# An antibody Fv against a Dabb family protein

We begin with an antibody Fv whose heavy chain (HC) and light chain (LC) sit side by side on a Dabb family protein from Vibrionaceae.

The target: MIKRILMLKFKYQADAKAVNDILLQMKSLSSKIDGITSVDSGVVQSPEGMNKGFTHIVQLIFTDKDAHQRYLPHPEHDAVKKLCMPIIEDMLIFDYEV

The starting design: VH: EVQLQESGPSLVKPSQTLSLTCSVTGDSITRGRWNWIRKFPGNKLEYMGYIFIEDFTLYNPSLESRISITRDTSKNQYYLQLNSVTTEDTATYFCARLGNRSPDNYWGQGTTLTVSS VL: QAVVTQESALTTSPGETVTLTCRSSTGAVTERTGVNWVQEKPDHLFTGLIGGTSNRVPGVPARFSGSLIGDKAALTITGAQTEDEAIYFCALSHNYLWVFGGGTKLTVL

This is the structural model for those sequences.
């Protein structure tokens, strides 16, 4: 099982509606790409303020390495990237096996 | 300190492909947006586009059919390719790092490229 | 298509304060717009002055400052010097891409 963690820092030009629309588009990938078990997202709740400007997290879970590899070049993944990348200031991507 | 330097040919024939390299030192191109800009004769600047995380690119719509920006993170270099050039593509080409809320505003020295028979 | 407008030319004298402006055809320049200022000297020497509307690039002299004045971005040179004679471009963010102005030729006499 492969997990992908995205930590998102949005451009200050991005309003709340644009951010919410992006999160909905990312969540929709579980219904459009085979081998995605789940997509979850969250808003920072860190009371210590050590989030370094990252405000949102997205977690994708893949059934196996083959599912993860098919996801990377997938047309539905590329379509979501075209919508979200312009409003992102910075992003951390962390893939690992569970 | 971030430093950028353009390299490539100074002359390209019409209908061919223009190819340029930007070599970056002082920071990793795996983070941030890395831009191409050109300056035409007559002092007009045109923003061409950028490359970003996961090789995501965004281009000036006027160039979208002809432009490609790519990178090689192992060499800390990014590239401009412009297909089907005409004499109107004669310009000085710059690579640059620009910021929205940060003081990032760093430019290469520019490289002049002439499109001529 | 957004058009970014700058004064074509300004003249000042050593020691004077001069302000260059940068206007968008699509609306007011605000804190949310992203603004960059760059100086061009002979031989295509581009030096970034201001990023993010008002953040001076490290090493740029303190006489250069960026701000918003009314609905425009502004670059102010407080106590202009003869070496400040140059062309000054602004860039505004529009649809998450940059659009450059036509540049202002500053003459210091």
């Amino acid at each position: 099982m492969i997990k992908r963690i995205l930590m998102l820092k949005f451009k200050y030009q991005a309003d709340a509606k644009a951010v919410n629309d992006i999160l909905l588009q990312m969540k929709s990938l579980s219904s459009k790409i085979d081998g995605i078990t789940s997509v979850d997202s969250g808003v920072v709740q860190s009371p210590e303020g050590m989030n370094k400007g990252f405000t949102h997290i997205v977690q994708l879970i893949f059934t196996d390495k083959d599912a993860h590899q098919r996801y990377l070049p997938h047309p539905e993944h590329d379509a979501v990237k075209k919508l979200c990348m312009p409003i992102i200031e910075d992003m951390l991507i962390f893939d690992y096996e569970v | 300190e971030v430093q950028l330097q353009e390299s490539g040919p100074s002359l390209v024939k019409p209908s061919q492909t223009l190819s340029l390299t930007c070599s970056v030192t002082g920071d990793s191109i795996t983070r941030g947006r890395w831009n191409w800009i050109r300056k035409f004769p007559g002092n007009k600047l045109e923003y061409m586009g950028y490359i970003f995380i996961e090789d995501f690119t965004l281009y000036n719509p006027s160039l979208e059919s002809r432009i490609s920006i790519t990178r090689d993170t192992s060499k800390n270099q990014y590239y401009l390719q412009l297909n089907s050039v005409t004499t109107e593509d004669t310009a000085t080409y710059f690579c640059a790092r620009l910021g929205n809320r940060s003081p990032d505003n760093y430019w290469g020295q520019g490289t002049t490229l002439t499109v001529s028979s | 298509q957004a058009v970014v407008t700058q004064e074509s030319a300004l003249t000042t004298s050593p020691g004077e304060t001069v302000t260059l402006t940068c206007r968008s055809s699509t609306g007011a320049v605000t804190e949310r717009t992203g603004v960059n200022w760059v100086q061009e000297k002979p031989d295509h020497l581009f030096t970034g002055l201001i990023g993010g509307t008002s953040n001076r690039v490290p090493g740029v002299p303190a006489r250069f400052s960026g701000s918003l004045i009314g609905d425009k971005a502004a670059l102010t040179i407080t106590g202009a010097q003869t070496e400040d004679e140059a062309i000054y471009f602004c860039a505004l963010s529009h649809n998450y891409l940059w659009v450059f102005g036509g540049g202002t030729k500053l003459t210091v006499l």

Numbering is sequential along each chain, not an antibody scheme, and residues without HC or LC belong to the target. Plausible as they may look, the structures and binding effects here are all computed, never measured.

HC Phe52 rests against Met85 and Ile88, while HC Phe56 spreads over Lys81, Lys82, Met85 and Pro86. HC Ile53 meets Met91, HC Glu54 pairs with Arg4, and HC Arg33 hydrogen-bonds to the backbone of Met85 and Ile88. The loop around Tyr12 and Gln13 is met by HC Asn100, HC Arg101, LC Arg32 and LC Tyr96.

We compare each variant with the parent, meaning the best design up to that point.

## The Lys11 loop and the Asp90 strand

Put simply, LC S93E is predicted to make this binder stick to the target more tightly. The serine only grazes Gln13. Glutamate, longer and negatively charged, hydrogen-bonds to Gln13 and forms a salt bridge with Lys11, which probably explains the gain. This variant becomes the parent.

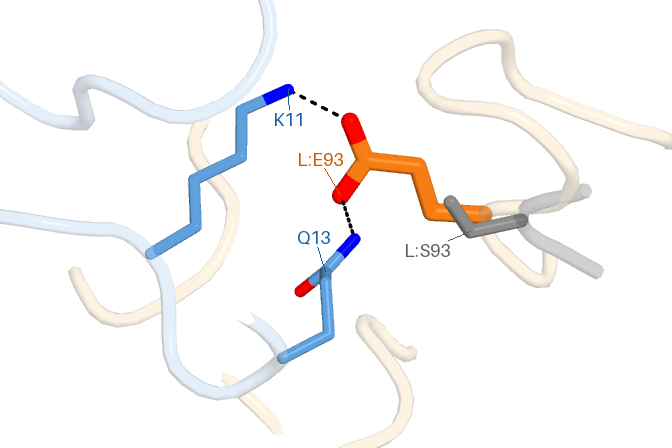
LC S93E near Lys11 and Gln13, with the old side chain gray, the new one orange and target residues blue. Dashes in these pictures mark polar contacts in a single prediction; the text follows the consensus of the predictions, so the two can differ.

Scoring HC R33V with LC R32Q suggests poorer binding. Valine cannot supply the hydrogen bonds that HC Arg33 makes to the target's backbone, and it just brushes Glu89. The glutamine stays against Tyr12 but loses the bond to its backbone. Either loss could matter, and we keep the parent.

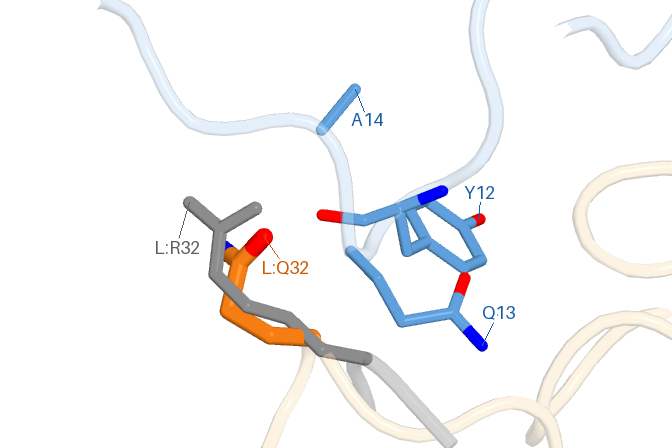
LC R32Q beside Tyr12, Gln13 and Ala14.

With HC R31A applied, predicted binding is roughly maintained. The arginine's salt bridge with Asp90 disappears, and alanine hardly reaches that residue. The bridge evidently adds little, perhaps because water competes well for both charges. With nothing gained, the parent stays.

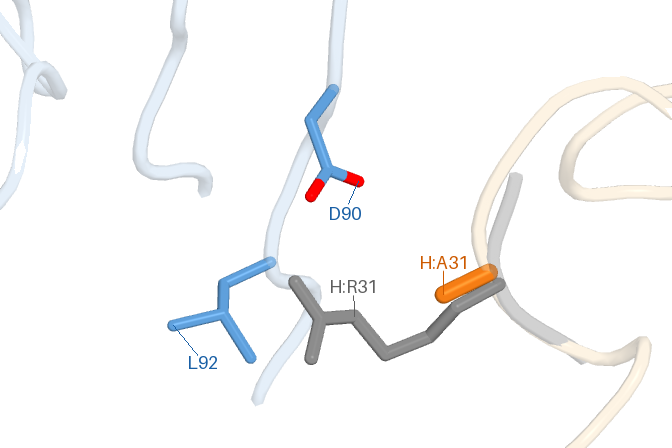
HC R31A near Asp90 and Leu92.

## The heavy-chain loops and the surface around Met85

In this model, HC F56P with HC R101N leaves the binder much worse at binding. Proline holds only Met85, giving up Lys81, Lys82 and Pro86. The asparagine remains against Tyr12 and Glu89 but loses the arginine's contact with Lys11 and its hydrogen bond to the Phe10 backbone. Both sites thin out, so we cannot apportion the damage.

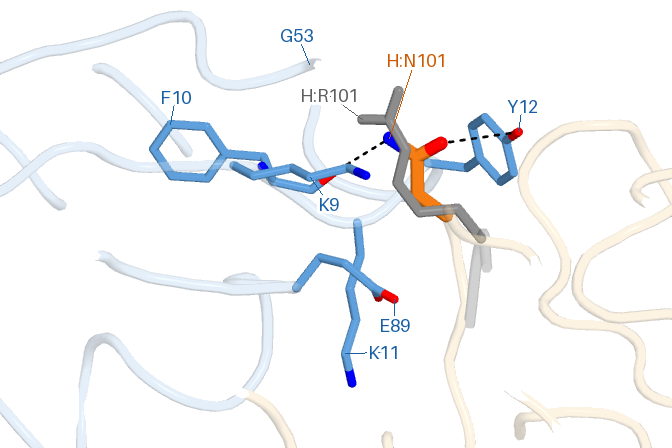
HC R101N beside the Lys9 to Tyr12 stretch and Glu89.

Taken on its own, HC F52G is predicted to disfavor binding strongly. Removing the ring leaves nothing here in stable contact with Met85 or Ile88. Farther away, HC Asn100 and HC Arg101 lose hydrogen bonds to Glu89 and Phe10, respectively. The ring may therefore help seat the neighboring loop as well as cover nonpolar surface.

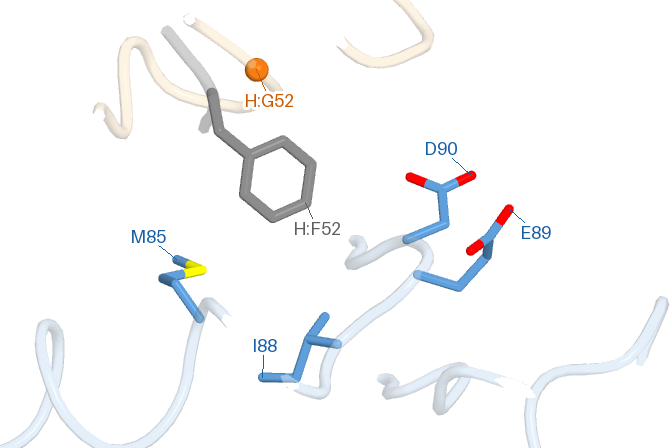
HC F52G near Met85, Ile88, Glu89 and Asp90.

HC Y50R seems to diminish predicted affinity sharply. The tyrosine only skims Met85 and Pro86, yet with arginine the complex cannot be placed reliably. Such light contacts do not explain the loss. The tyrosine might support the binder's own loops, or a positive charge might sit poorly near Lys11.

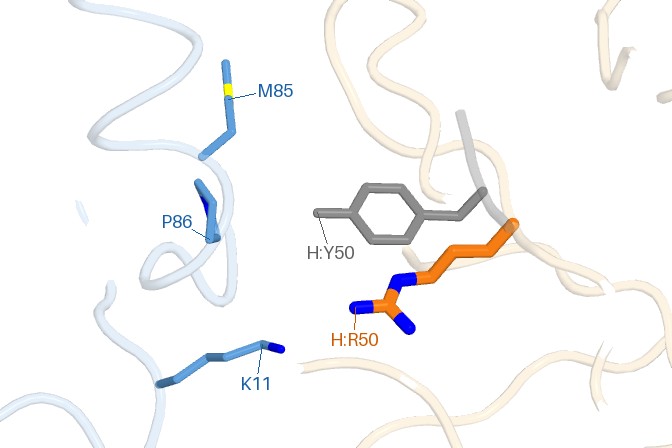
HC Y50R near Lys11, Met85 and Pro86.

Put simply, HC F56V with LC E93I makes the modelled binder stick far less tightly. Valine retains Lys81 and Met85 but not Lys82 or Pro86. Isoleucine has no charge to offer Lys11 and no polar group for Gln13. Hydrogen bonds from HC Asn100 and HC Arg101 also shift or vanish, and either change could be responsible.

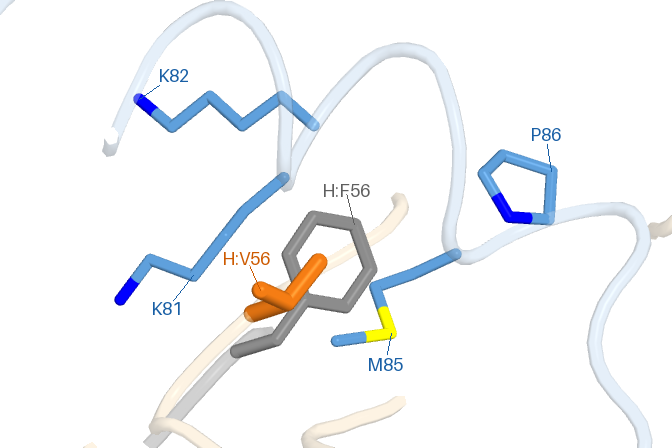
HC F56V facing Lys81, Lys82, Met85 and Pro86.

Scoring HC F52L with LC E93M suggests much poorer binding. These changes remove the ring against Met85 and Ile88 and the charge that pairs with Lys11. The resulting position on the target is too uncertain for us to say what either new side chain touches.

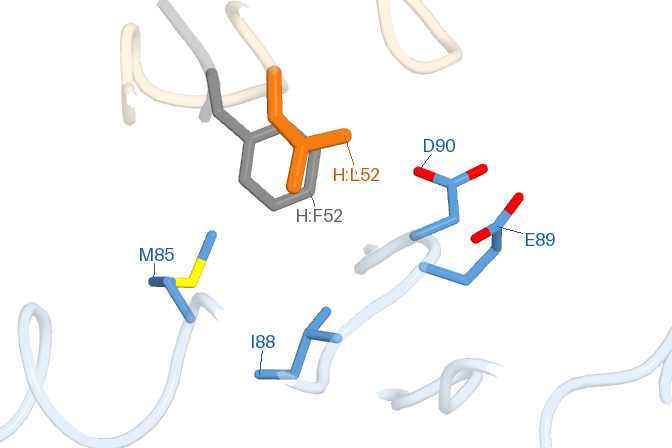
HC F52L near Met85, Ile88, Glu89 and Asp90.

With HC R31I and HC F52I applied, predicted binding is greatly reduced. Again there is no dependable arrangement to inspect. Since alanine is tolerated at HC 31, suspicion falls on losing HC Phe52, though isoleucine at HC 31 could bring problems of its own.

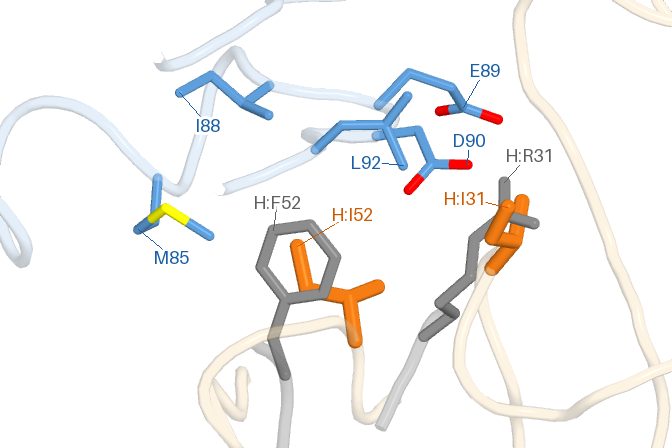
HC F52I and HC R31I near Met85 and the Ile88 to Leu92 stretch.

In this model, HC F52V alone leaves the binder far worse at binding. Valine scarcely reaches Met85 and loses Ile88. HC Arg33 trades its backbone hydrogen bonds for a salt bridge with Glu89, and HC Asn100 releases Gln13. Being nonpolar is apparently not enough here, as a short, branched side chain cannot cover what the flat ring does.

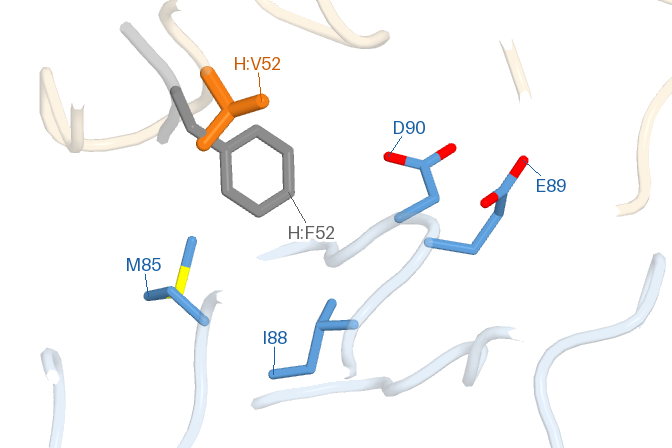
HC F52V near Met85, Ile88, Glu89 and Asp90.

Taken together, HC R31G and HC F56W are predicted to disfavor binding. Glycine gives up the Asp90 bridge, as alanine does without penalty, but it may also loosen the loop. Tryptophan, despite its size, keeps Lys82 and Met85 while losing Lys81 and Pro86. A poorer ring fit is a reasonable guess, and the parent stands.

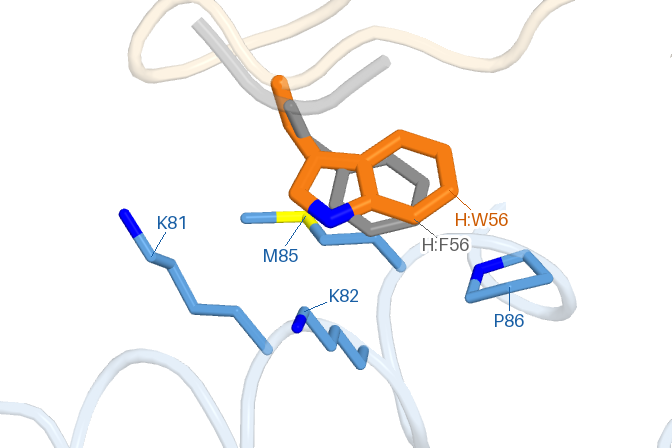
HC F56W facing Lys81, Lys82, Met85 and Pro86.

HC F52W with HC F56G seems to cut predicted affinity steeply. Tryptophan keeps Met85 and Ile88 and extends to Asp90 and Met91, while HC Ile53 loses Met91 and HC Arg31 loses its salt bridge. Glycine leaves the helix around Met85 nearly uncovered. The larger ring may crowd its neighbors, but we cannot separate that from the loss of HC Phe56.

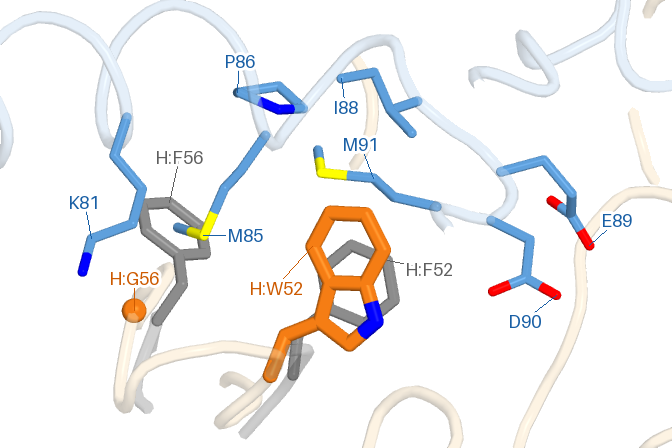
HC F52W and HC F56G near Lys81, Met85, Pro86 and the Ile88 to Met91 stretch.

## The strand at Glu89 and the neighboring helix

Put simply, HC R33H with HC I53Q is expected to make this binder stick more tightly. Histidine gives up the arginine's backbone hydrogen bonds and lies against Glu89, taking a full positive charge away from Lys11. Glutamine keeps the Met91 contact and adds a hydrogen bond to its backbone, a good use of an amide beside a strand. HC Phe52 and HC Ser102 also gain contacts with Glu89.

The earlier valine at HC 33 removes the charge too, in a variant that fares worse, so charge relief is no guarantee. The credit belongs to the pair, and both changes enter the parent.

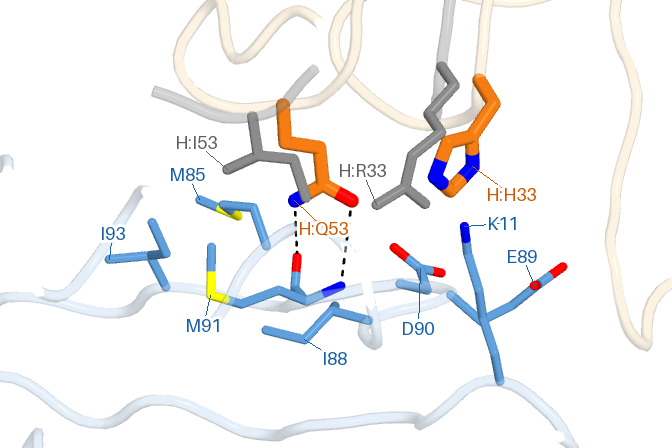
HC R33H and HC I53Q near Lys11, Met85 and the Ile88 to Ile93 stretch.

Scoring HC F56E suggests poorer binding. In this parent the ring covers Lys82, Met85 and Pro86, whereas glutamate keeps only Met85. You might expect an acid to suit the nearby lysines, but it is HC Glu54 that picks up a salt bridge with Lys81. That apparently fails to repay the lost ring.

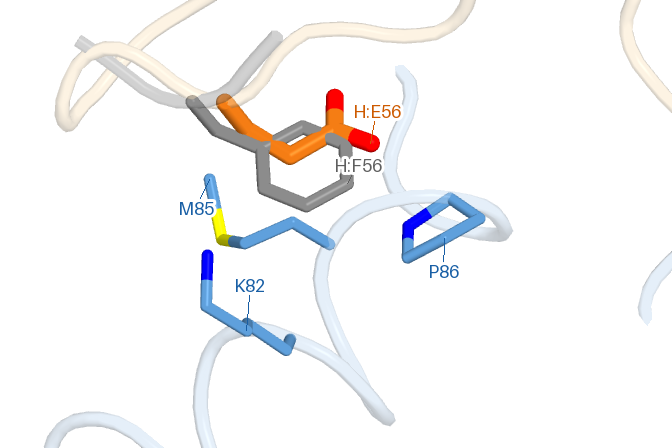
HC F56E facing Lys82, Met85 and Pro86.

With HC Y50F and HC F52I applied, predicted binding falls a long way. Without its hydroxyl, HC 50 loses even its faint touch on the target. Isoleucine holds Met85 but lets go of Ile88 and Glu89. This fits the other replacements of HC Phe52, although the hydroxyl's share remains unknown.

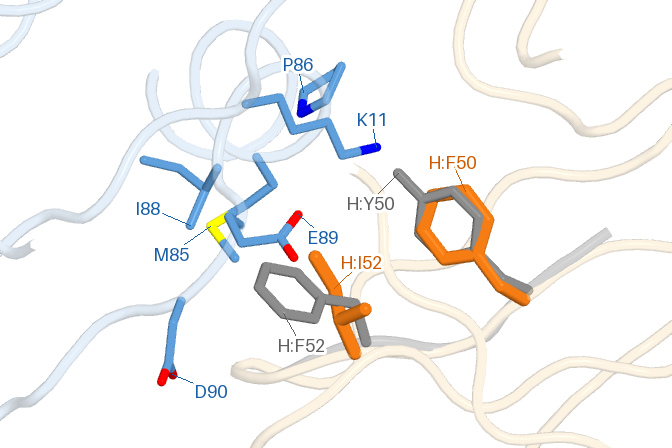
HC F52I and HC Y50F near Lys11, Met85, Pro86 and Ile88 to Asp90.

In this model, HC F56L leaves the binder much worse at binding. Leucine preserves the contacts with Lys82 and Met85 and loses only Pro86. Aromatic rings stack well against proline, and every replacement we have seen here loses that contact. Still, the contacts do not fully explain why leucine costs more than glutamate.

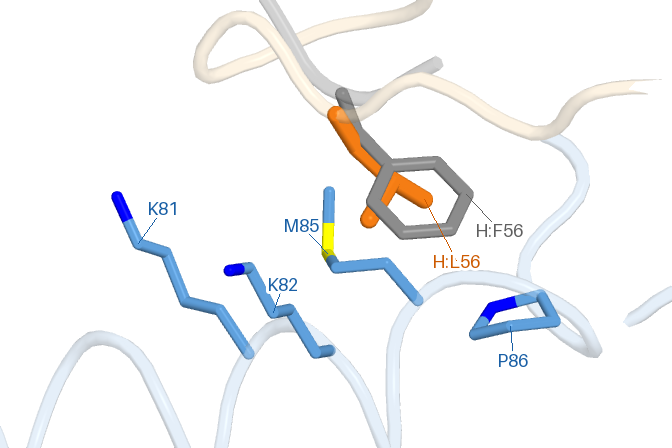
HC F56L facing Lys81, Lys82, Met85 and Pro86.

## The loops around Tyr12

Taken together, HC E54D and HC R101K appear about binding-neutral in the model. The shorter aspartate exchanges close contacts with Lys81, Met85 and Ile93 for a salt bridge with Lys81. Lysine preserves the arginine's hydrogen bonds with Phe10 and Glu89 and still lies along Tyr12. A long, positive side chain may be sufficient there, though the two changes could offset each other. We keep the parent.

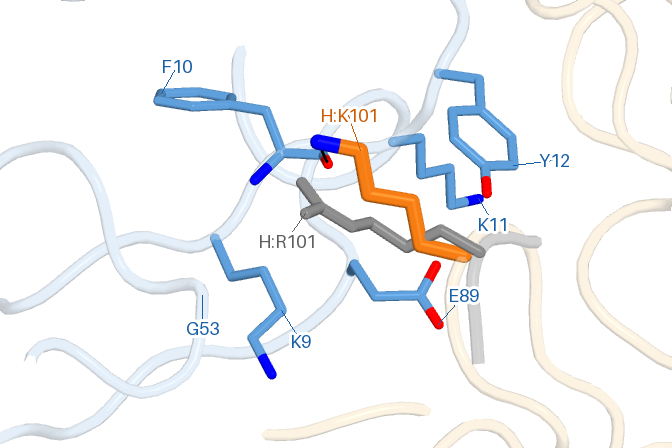
HC R101K beside the Lys9 to Tyr12 stretch and Glu89.

LC T53R with LC Y96E seems to enhance predicted affinity. The threonine has no lasting contact, but arginine reaches Tyr12, where a positive group can lie favorably against an aromatic ring. The backbone of LC Gly52 gains a hydrogen bond to Tyr12 too. Glutamate keeps the tyrosine's contacts with Pro86 and Ile87 but drops Gln13, which now hydrogen-bonds to HC Asn100 instead of LC Glu93. A fuller grip on Tyr12 may explain the gain, but neither change is tested alone, and both are carried forward.

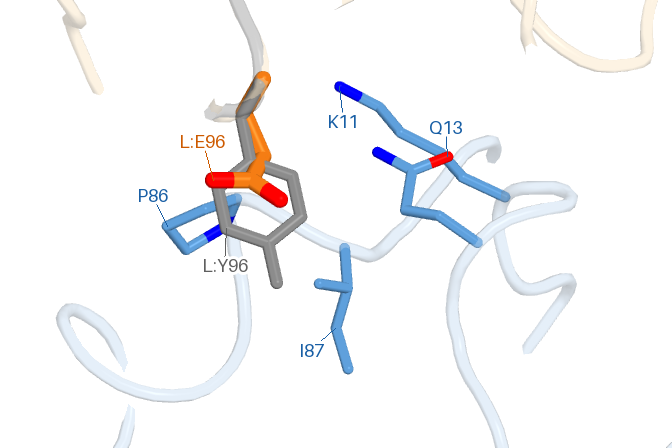
LC Y96E near Lys11, Gln13, Pro86 and Ile87.

## What this target asks of a binder

That last variant is the best overall, carrying HC R33H and I53Q with LC T53R, S93E and Y96E. It is predicted to bind far better than the starting design, with a confidently modelled interface.

The final design: VH: EVQLQESGPSLVKPSQTLSLTCSVTGDSITRGHWNWIRKFPGNKLEYMGYIFQEDFTLYNPSLESRISITRDTSKNQYYLQLNSVTTEDTATYFCARLGNRSPDNYWGQGTTLTVSS VL: QAVVTQESALTTSPGETVTLTCRSSTGAVTERTGVNWVQEKPDHLFTGLIGGRSNRVPGVPARFSGSLIGDKAALTITGAQTEDEAIYFCALEHNELWVFGGGTKLTVL

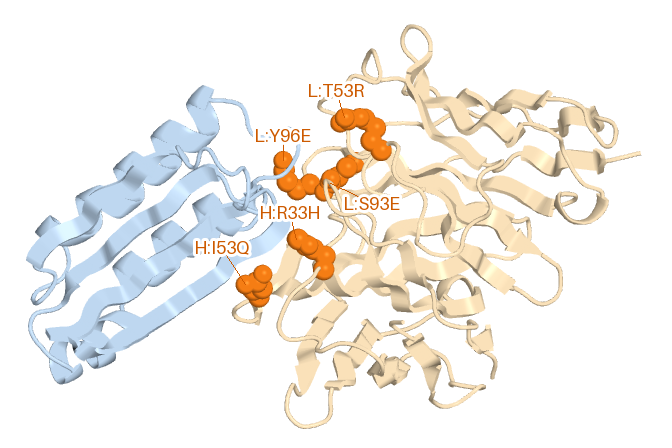
The whole final complex, with the target pale blue, the binder pale orange and the side chains that differ from the start as orange spheres.

The predictions favor phenylalanine at HC 52, against Met85 and Ile88, and at HC 56, over Lys82, Met85 and Pro86. Every variant replacing either ring fares worse, so avoid smaller or aliphatic substitutes, and do not assume tryptophan will serve. They also favor keeping HC Tyr50 and avoiding arginine there.

Around that core, they favor polar partners: an acid at LC 93 for Lys11, and a long, positive side chain at HC 101 reaching the Phe10 backbone, with HC Asn100 and LC Arg32 holding the Tyr12 loop. The Asp90 salt bridge from HC 31 looks optional.

Finally, they favor two combinations, each supported only as a pair: HC His33 with HC Gln53 along the strand at Glu89 and Met91, and LC Arg53 with LC Glu96 against Tyr12, Pro86 and Ile87.